# Designing a minibinder for holo-[acyl-carrier-protein] synthase

The target is holo-[acyl-carrier-protein] synthase from Thermoprotei.

Target sequence: MGGRLILGVGVDIESVSRLRNIRASVRERMINRILTDKEKAYCLGRVDPYPCIVARFCVKEAFVKALGIKDSWSIPFRDVEVLGRPPTLSARGKAKEILDKLGAKKIHISLSHTSDYAVAMVIIEG

Starting binder: SEELKEAIVDLALPFYSNSDALADAAELFRQLEEAETDEERERIRRRLREKFRKYEEERRRAQ

A model of the two together, with the target as the first chain:
Amino acid sequence: MGGRLILGVGVDIESVSRLRNIRASVRERMINRILTDKEKAYCLGRVDPYPCIVARFCVKEAFVKALGIKDSWSIPFRDVEVLGRPPTLSARGKAKEILDKLGAKKIHISLSHTSDYAVAMVIIEG
Amino acid sequence: SEELKEAIVDLALPFYSNSDALADAAELFRQLEEAETDEERERIRRRLREKFRKYEEERRRAQ
């Protein structure tokens, strides 16, 4: 049987304003913790960078949910990178190790945002 | 105290959707920026651990 299975699904929705309005010194450090250097360059090049940043945070949260991990914090955000048009997810480090252990073969993502909210879905296919 | 600033951010990010957790993180960060003594910084570190242990316990029970 060569059929593939859905190994997990995750969704996340987040307020953009929480990042936009938090103390700037904290915000800057949060951005650096969430994003890879390439993602940061992409998002900060936009007129309003915050929906872009929060949408990528949503993808990374949805990814963790899709894995079904009981420990809330075992994968660094920067192990997951969301780039391209359309956007795709690549994994390295611990994220890749877990995907390989699960036998994941394809990862589908979708993300969207307004100025106020971002949402993302991740589907892990084996 | 750059290490403590990073710790505040690390502990707060999993609770991004929790307005109280973000407010606590921002306030602890502000206090750290104004701290003048090692005693003040250690008190902030202790409060950080106490606050975010509580949020983590609440998250576990909500599962």
């Amino acid at each position: 049987m060569g059929g593939r299975l859905i190994l997990g699904v995750g969704v996340d929705i987040e307020s953009v304003s929480r990042l936009r309005n938090i103390r700037a010194s904290v915000r800057e450090r949060m951005i650096n913790r969430i994003l890879t250097d390439k993602e940061k360059a992409y998002c900060l090049g936009r007129v309003d960078p915050y929906p872009c940043i929060v949408a990528r945070f949503c993808v990374k949260e949805a990814f963790v949910k899709a894995l079904g991990i009981k420990d809330s914090w075992s994968i660094p955000f920067r192990d997951v990178e969301v780039l391209g048009r359309p956007p795709t997810l690549s994994a390295r480090g611990k994220a890749k190790e877990i995907l390989d252990k699960l036998g994941a073969k394809k990862i589908h993502i979708s993300l969207s945002h307004t100025s106020d909210y971002a949402v993302a879905m991740v589907i892990i296919e084996g | 105290s750059e290490e403590l600033k990073e710790a505040i951010v690390d502990l707060a990010l999993p609770f991004y959707s929790n307005s109280d957790a973000l407010a606590d993180a921002a306030e602890l960060f502000r206090q750290l920026e104004e701290a003048e003594t090692d005693e003040e910084r250690e008190r902030i570190r202790r409060r950080l651990r106490e606050k975010f242990r509580k949020y983590e316990e609440e998250r576990r029970r909500a599962q």

All structures and binding effects described here come from computational prediction, not from experiments.

## Mutant 1

How does Y16→F/F29→H compare with the starting binder, our first template?

It is predicted to impair binding. In the binder's loop, F16 keeps most of the tyrosine's packing but lacks the hydroxyl that hydrogen-bonds to the backbone of target S15 and L19. On binder helix 2, H29 hydrogen-bonds to target S25 but stops packing against target R29. Either loss could matter, and the template stays.

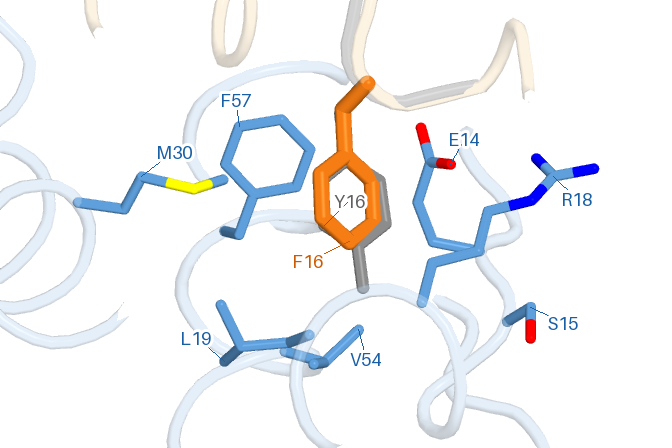
Y16→F near target S15, L19 and F57, with the old side chain gray, the new one orange and target residues blue. The close-ups each come from a single predicted structure, whose polar contacts are dashed; some don't hold up in repeat predictions, and the text doesn't count them.

## Mutant 2

What follows from E6→D/D10→E on binder helix 1?

The pair is predicted to diminish binding sharply, leaving no reliable placement on the target. In the template, E6 forms salt bridges with target R29 and R33, and D10 with target R33. Charge is conserved, so the reach of each acid probably matters.

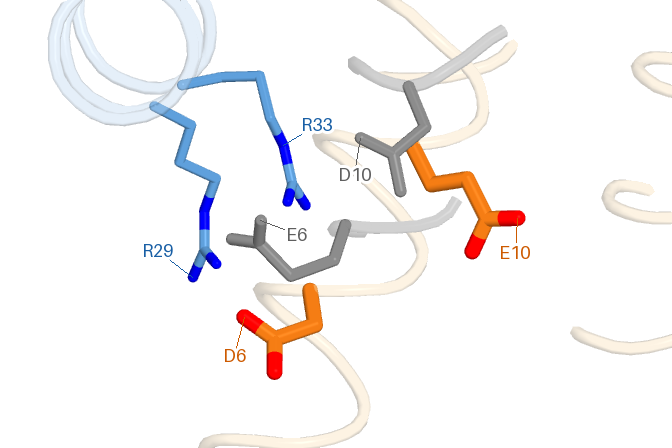
E6→D/D10→E with target R29 and R33.

## Mutant 3

How does Y16→F/R59→M fare?

It is predicted to be deleterious. On binder helix 3, M59 reaches target W73, whereas the arginine has no lasting contact. F16 again gives up the hydrogen bonds to the target backbone. That recurring loss suggests the hydroxyl is valuable, although Y16→F is never tested alone.

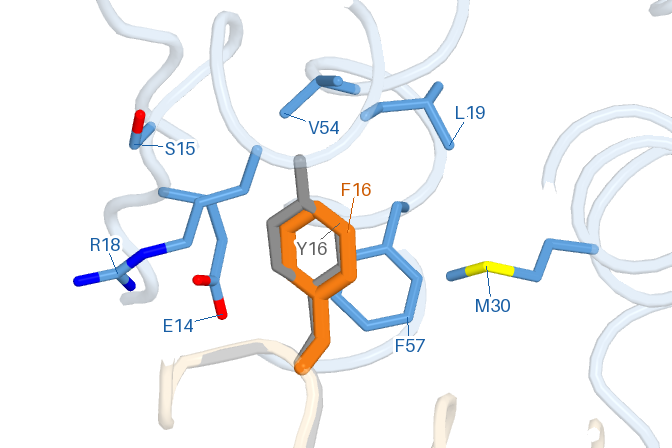
Y16→F near target S15, R18, L19 and F57.

## Mutant 4

What does A12→M/L13→Y do on helix 1?

This mutant is predicted to impair binding severely, and its position is uncertain. The template's A12 grazes target M30, while its L13 nestles against target M30, R33, I34 and F77. Enlarging both may overcrowd this largely hydrophobic patch.

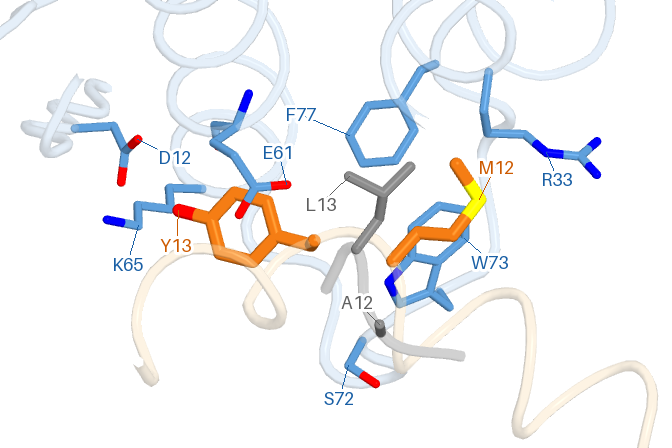
A12→M/L13→Y near target R33, W73 and F77.

## Mutant 5

What is the effect of S17→G/A26→S?

Together they are predicted to improve binding, and this becomes the template. On helix 2, S26 exchanges alanine's packing against target I22 for a hydrogen bond to the backbone of target R23. In the loop, G17 retains the backbone hydrogen bond to target R18. Binder A12 and Y16 now also pack against target M30. Glycine's flexibility may help the loop settle, but neither edit can be credited separately.

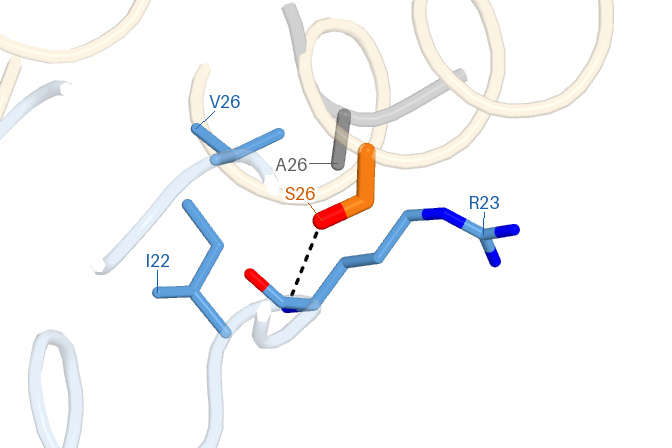
A26→S with target I22, R23 and V26.

## Mutant 6

How does the template respond to E6→H/F29→P?

The change is predicted to be strongly deleterious. H6 rests against target R29 but loses glutamate's salt bridges. P29 abandons the aromatic ring's contacts with target S25, V26 and R29, and proline may also distort helix 2.

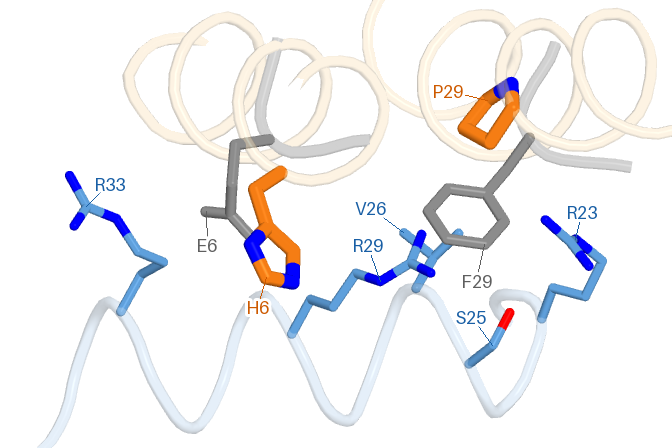
E6→H/F29→P near target S25, V26, R29 and R33.

## Mutant 7

What happens with V9→L/Y16→L?

These edits are predicted to diminish binding greatly, and no dependable complex emerges. On helix 1, V9 lies against target R29, M30 and R33, where leucine may fit differently. At binder position 16, leucine offers neither the hydroxyl nor the flat ring that meets target L19 and F57.

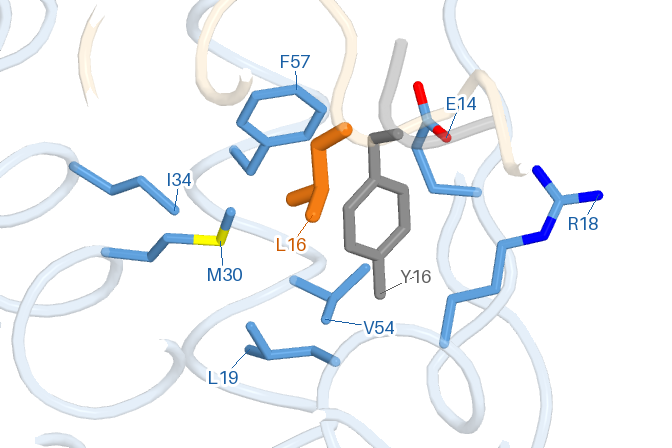
Y16→L near target L19, M30 and F57.

## Mutant 8

Where does K5→R/P14→A leave the design?

It is predicted to boost binding and becomes the template. Like the lysine, R5 packs against target R29 despite their shared positive charge. A14 loses proline's contact with target W73. These contacts do not explain the gain, though replacing proline may steady helix 1.

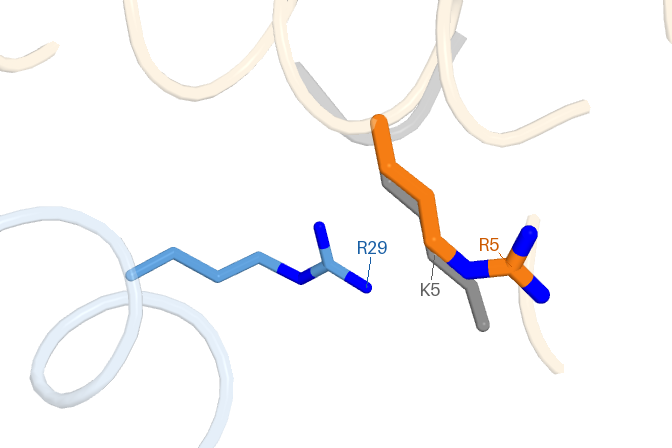
K5→R beside target R29.

## Mutant 9

What comes of V9→H/N18→D?

The combination is predicted to impair binding heavily, with no trustworthy arrangement of the chains. Histidine brings a larger, polar ring to the spot where valine meets target R29 and M30. The binder's loop residue N18 only brushes target R18, making position 9 the likelier cause.

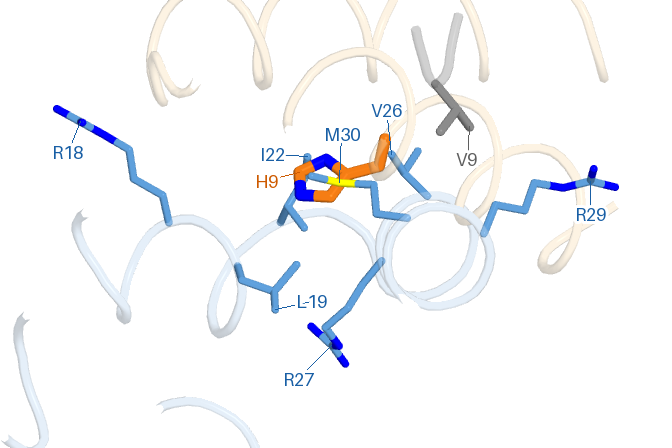
V9→H near target V26, R29 and M30.

## Mutant 10

How does R5→Y/Y16→E perform?

It is predicted to be highly deleterious, and the binder's placement is unresolved. Y5 replaces the arginine lying against target R29. E16 would put a negative charge near target E14 and hydrophobic M30 and F57, plausibly a poor substitute for an aromatic ring.

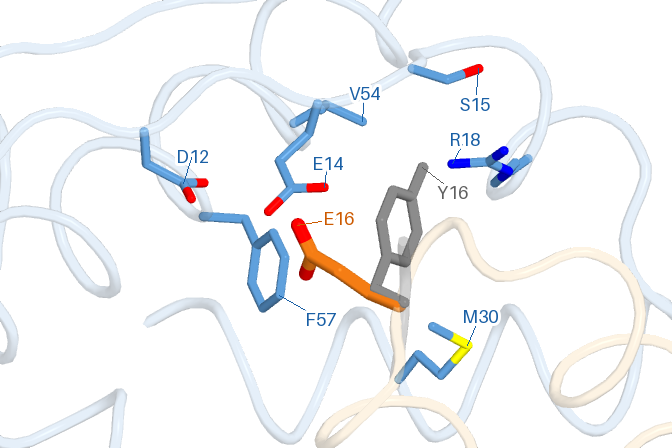
Y16→E near target E14, M30 and F57.

## Mutant 11

What results from D10→S/A12→L?

The pair is predicted to diminish binding substantially, giving no credible docking position. Serine cannot reproduce aspartate's salt bridge with target R33. Leucine may also be too large where alanine meets target M30, as methionine may be in mutant 4.

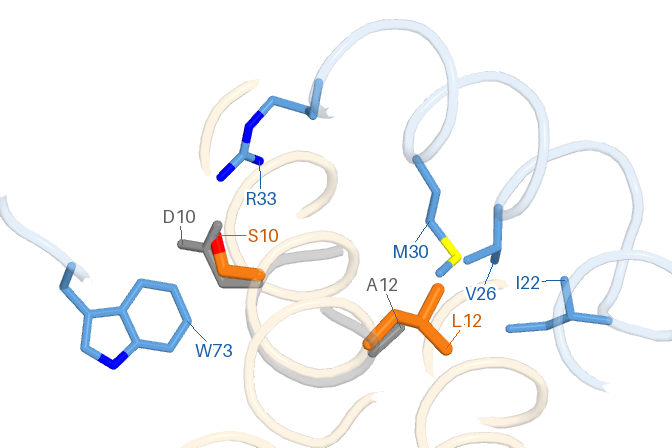
D10→S/A12→L near target M30 and R33.

## Mutant 12

What does E2→P/D10→Y mean for binding?

It is predicted to impair binding severely, and the modelled complex is unreliable. Both edits remove acids from helix 1: E2 pairs with target R29, and D10 with target R33. Losing that charge complementarity is a plausible cause.

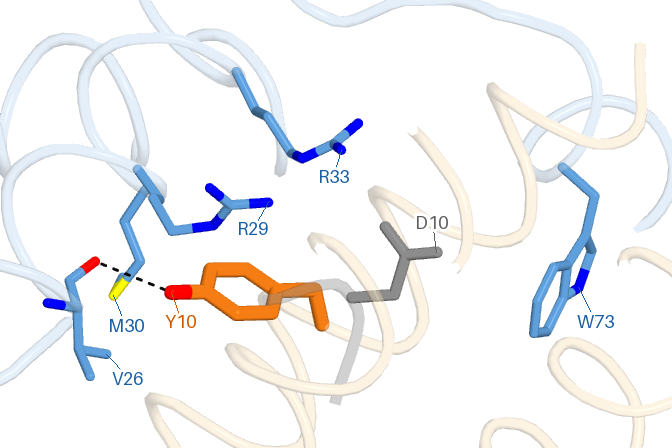
D10→Y near target R29, M30 and R33.

## Mutant 13

How does S26→P/E33→Q on helix 2 turn out?

This mutant is predicted to be very deleterious, with no well-defined fit. In the current template, S26 only skims target I22, R23 and V26, but a proline there could kink the helix. Glutamine might preserve E33's hydrogen bond to target S25, though not its salt bridge with target R23.

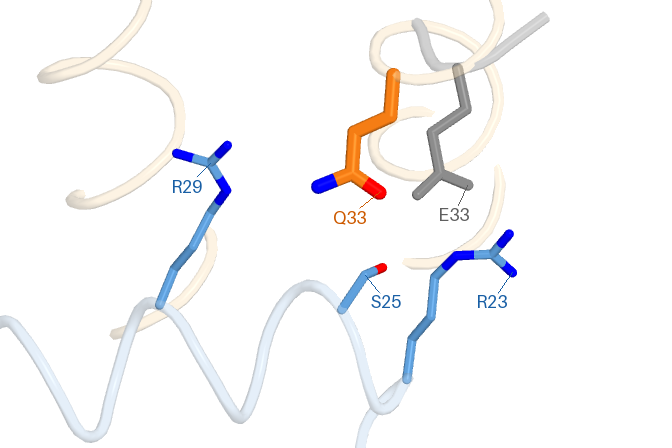
E33→Q with target R23, S25 and R29.

## Mutant 14

What is the outcome of V9→I/E56→M?

It is predicted to be roughly neutral, so the template stays. I9 keeps valine's contacts with target R29 and M30 and extends to target V26. On helix 3, M56 just grazes target D71, whereas glutamate has no persistent contact. Isoleucine is β-branched like valine, which may explain why it is tolerated.

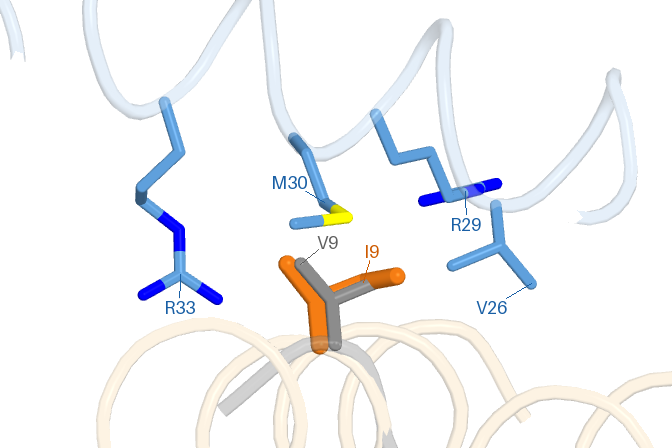
V9→I with target V26, R29, M30 and R33.

## Mutant 15

What follows from L13→N/L22→I?

The edits are predicted to diminish binding drastically, leaving the binder's location in doubt. Polar asparagine seems ill suited to target M30, I34 and F77. On helix 2, isoleucine changes the shape of the side chain resting against target R18 and I22, which may add to the cost.

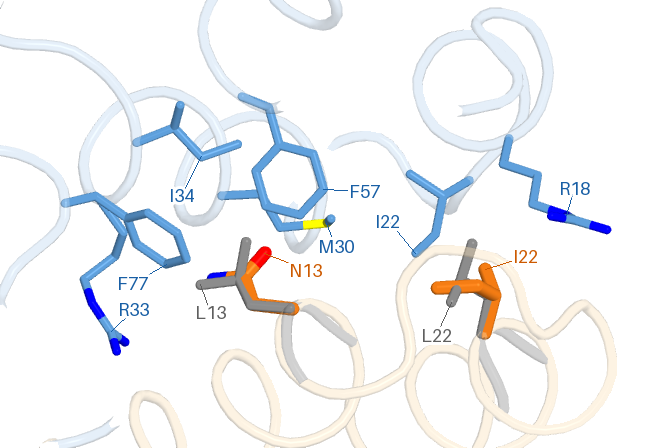
L13→N/L22→I near target R18, I22, M30, I34 and F77.

## Mutant 16

How does L13→Y/F29→D compare with the template?

It is predicted to impair binding greatly. Y13 reaches target F57 and W73 but loses target M30. D29 gains a salt bridge with target R23 and a hydrogen bond to target S25, yet no longer packs against target R29. The new contacts apparently cannot make up for the original hydrophobic fit.

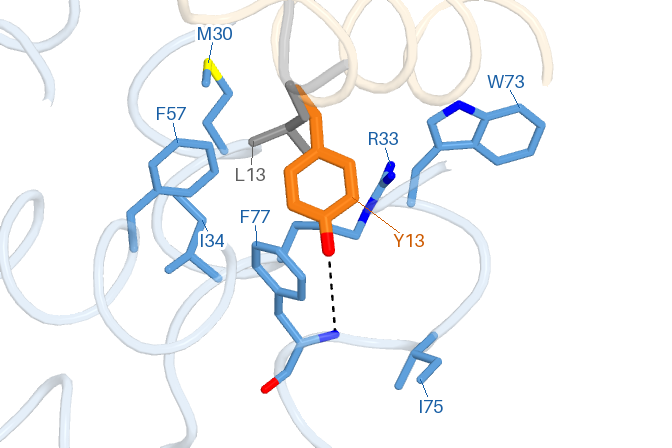
L13→Y near target M30, F57, W73 and F77.

## Mutant 17

What does E6→D/F29→L do?

It is predicted to diminish binding, and the template is retained. The shorter D6 makes only glancing contact with target R29 and R33, losing the salt bridges. L29 keeps target S25 and V26 but misses target R29. Both side chains seem to lack the necessary reach.

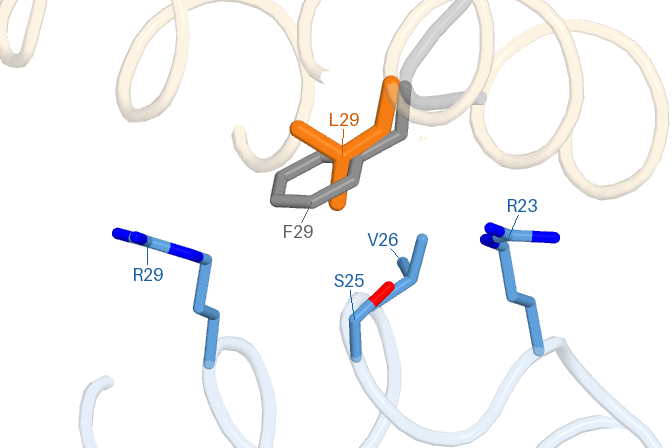
F29→L with target S25, V26 and R29.

## What this target wants from a binder

The best design is mutant 8, carrying K5→R/P14→A/S17→G/A26→S. It is predicted to bind far better than the starting binder, and its interface is modelled with confidence.

Final binder: SEELREAIVDLALAFYGNSDALADASELFRQLEEAETDEERERIRRRLREKFRKYEEERRRAQ

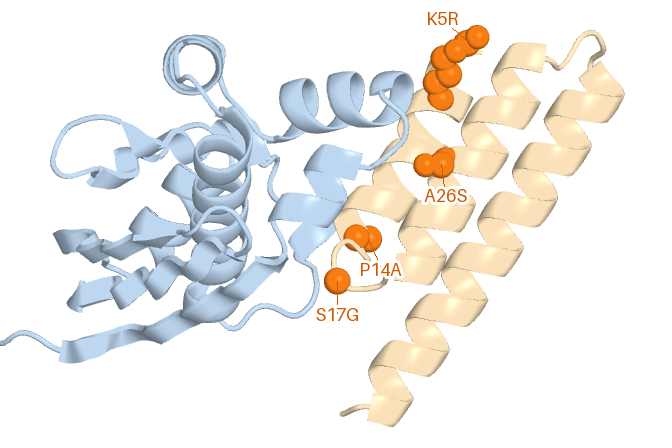
The final complex, with the target pale blue, the binder pale orange and side chains that differ from the start as orange spheres.

Because the edits come in pairs, preferences at single positions are inferences. The predictions favor acids facing the target's arginines: binder E2, E6 and D10 toward target R29 and R33, and binder E33 toward target R23. Glutamate's length appears useful at binder position 6.

They also favor closely fitted hydrophobic side chains around target M30: valine or isoleucine at binder position 9, small alanine at 12 and leucine at 13. Binder position 16 appears to need tyrosine, with a ring for packing and a hydroxyl for the target backbone. Binder position 29 suits phenylalanine, which spans target S25, V26 and R29. Binder R5 with A14, and G17 with S26, are favored as pairs.

The predictions argue against removing the interface acids, enlarging binder positions 12 and 13, making the hydrophobic contacts polar, or introducing proline into helix 2.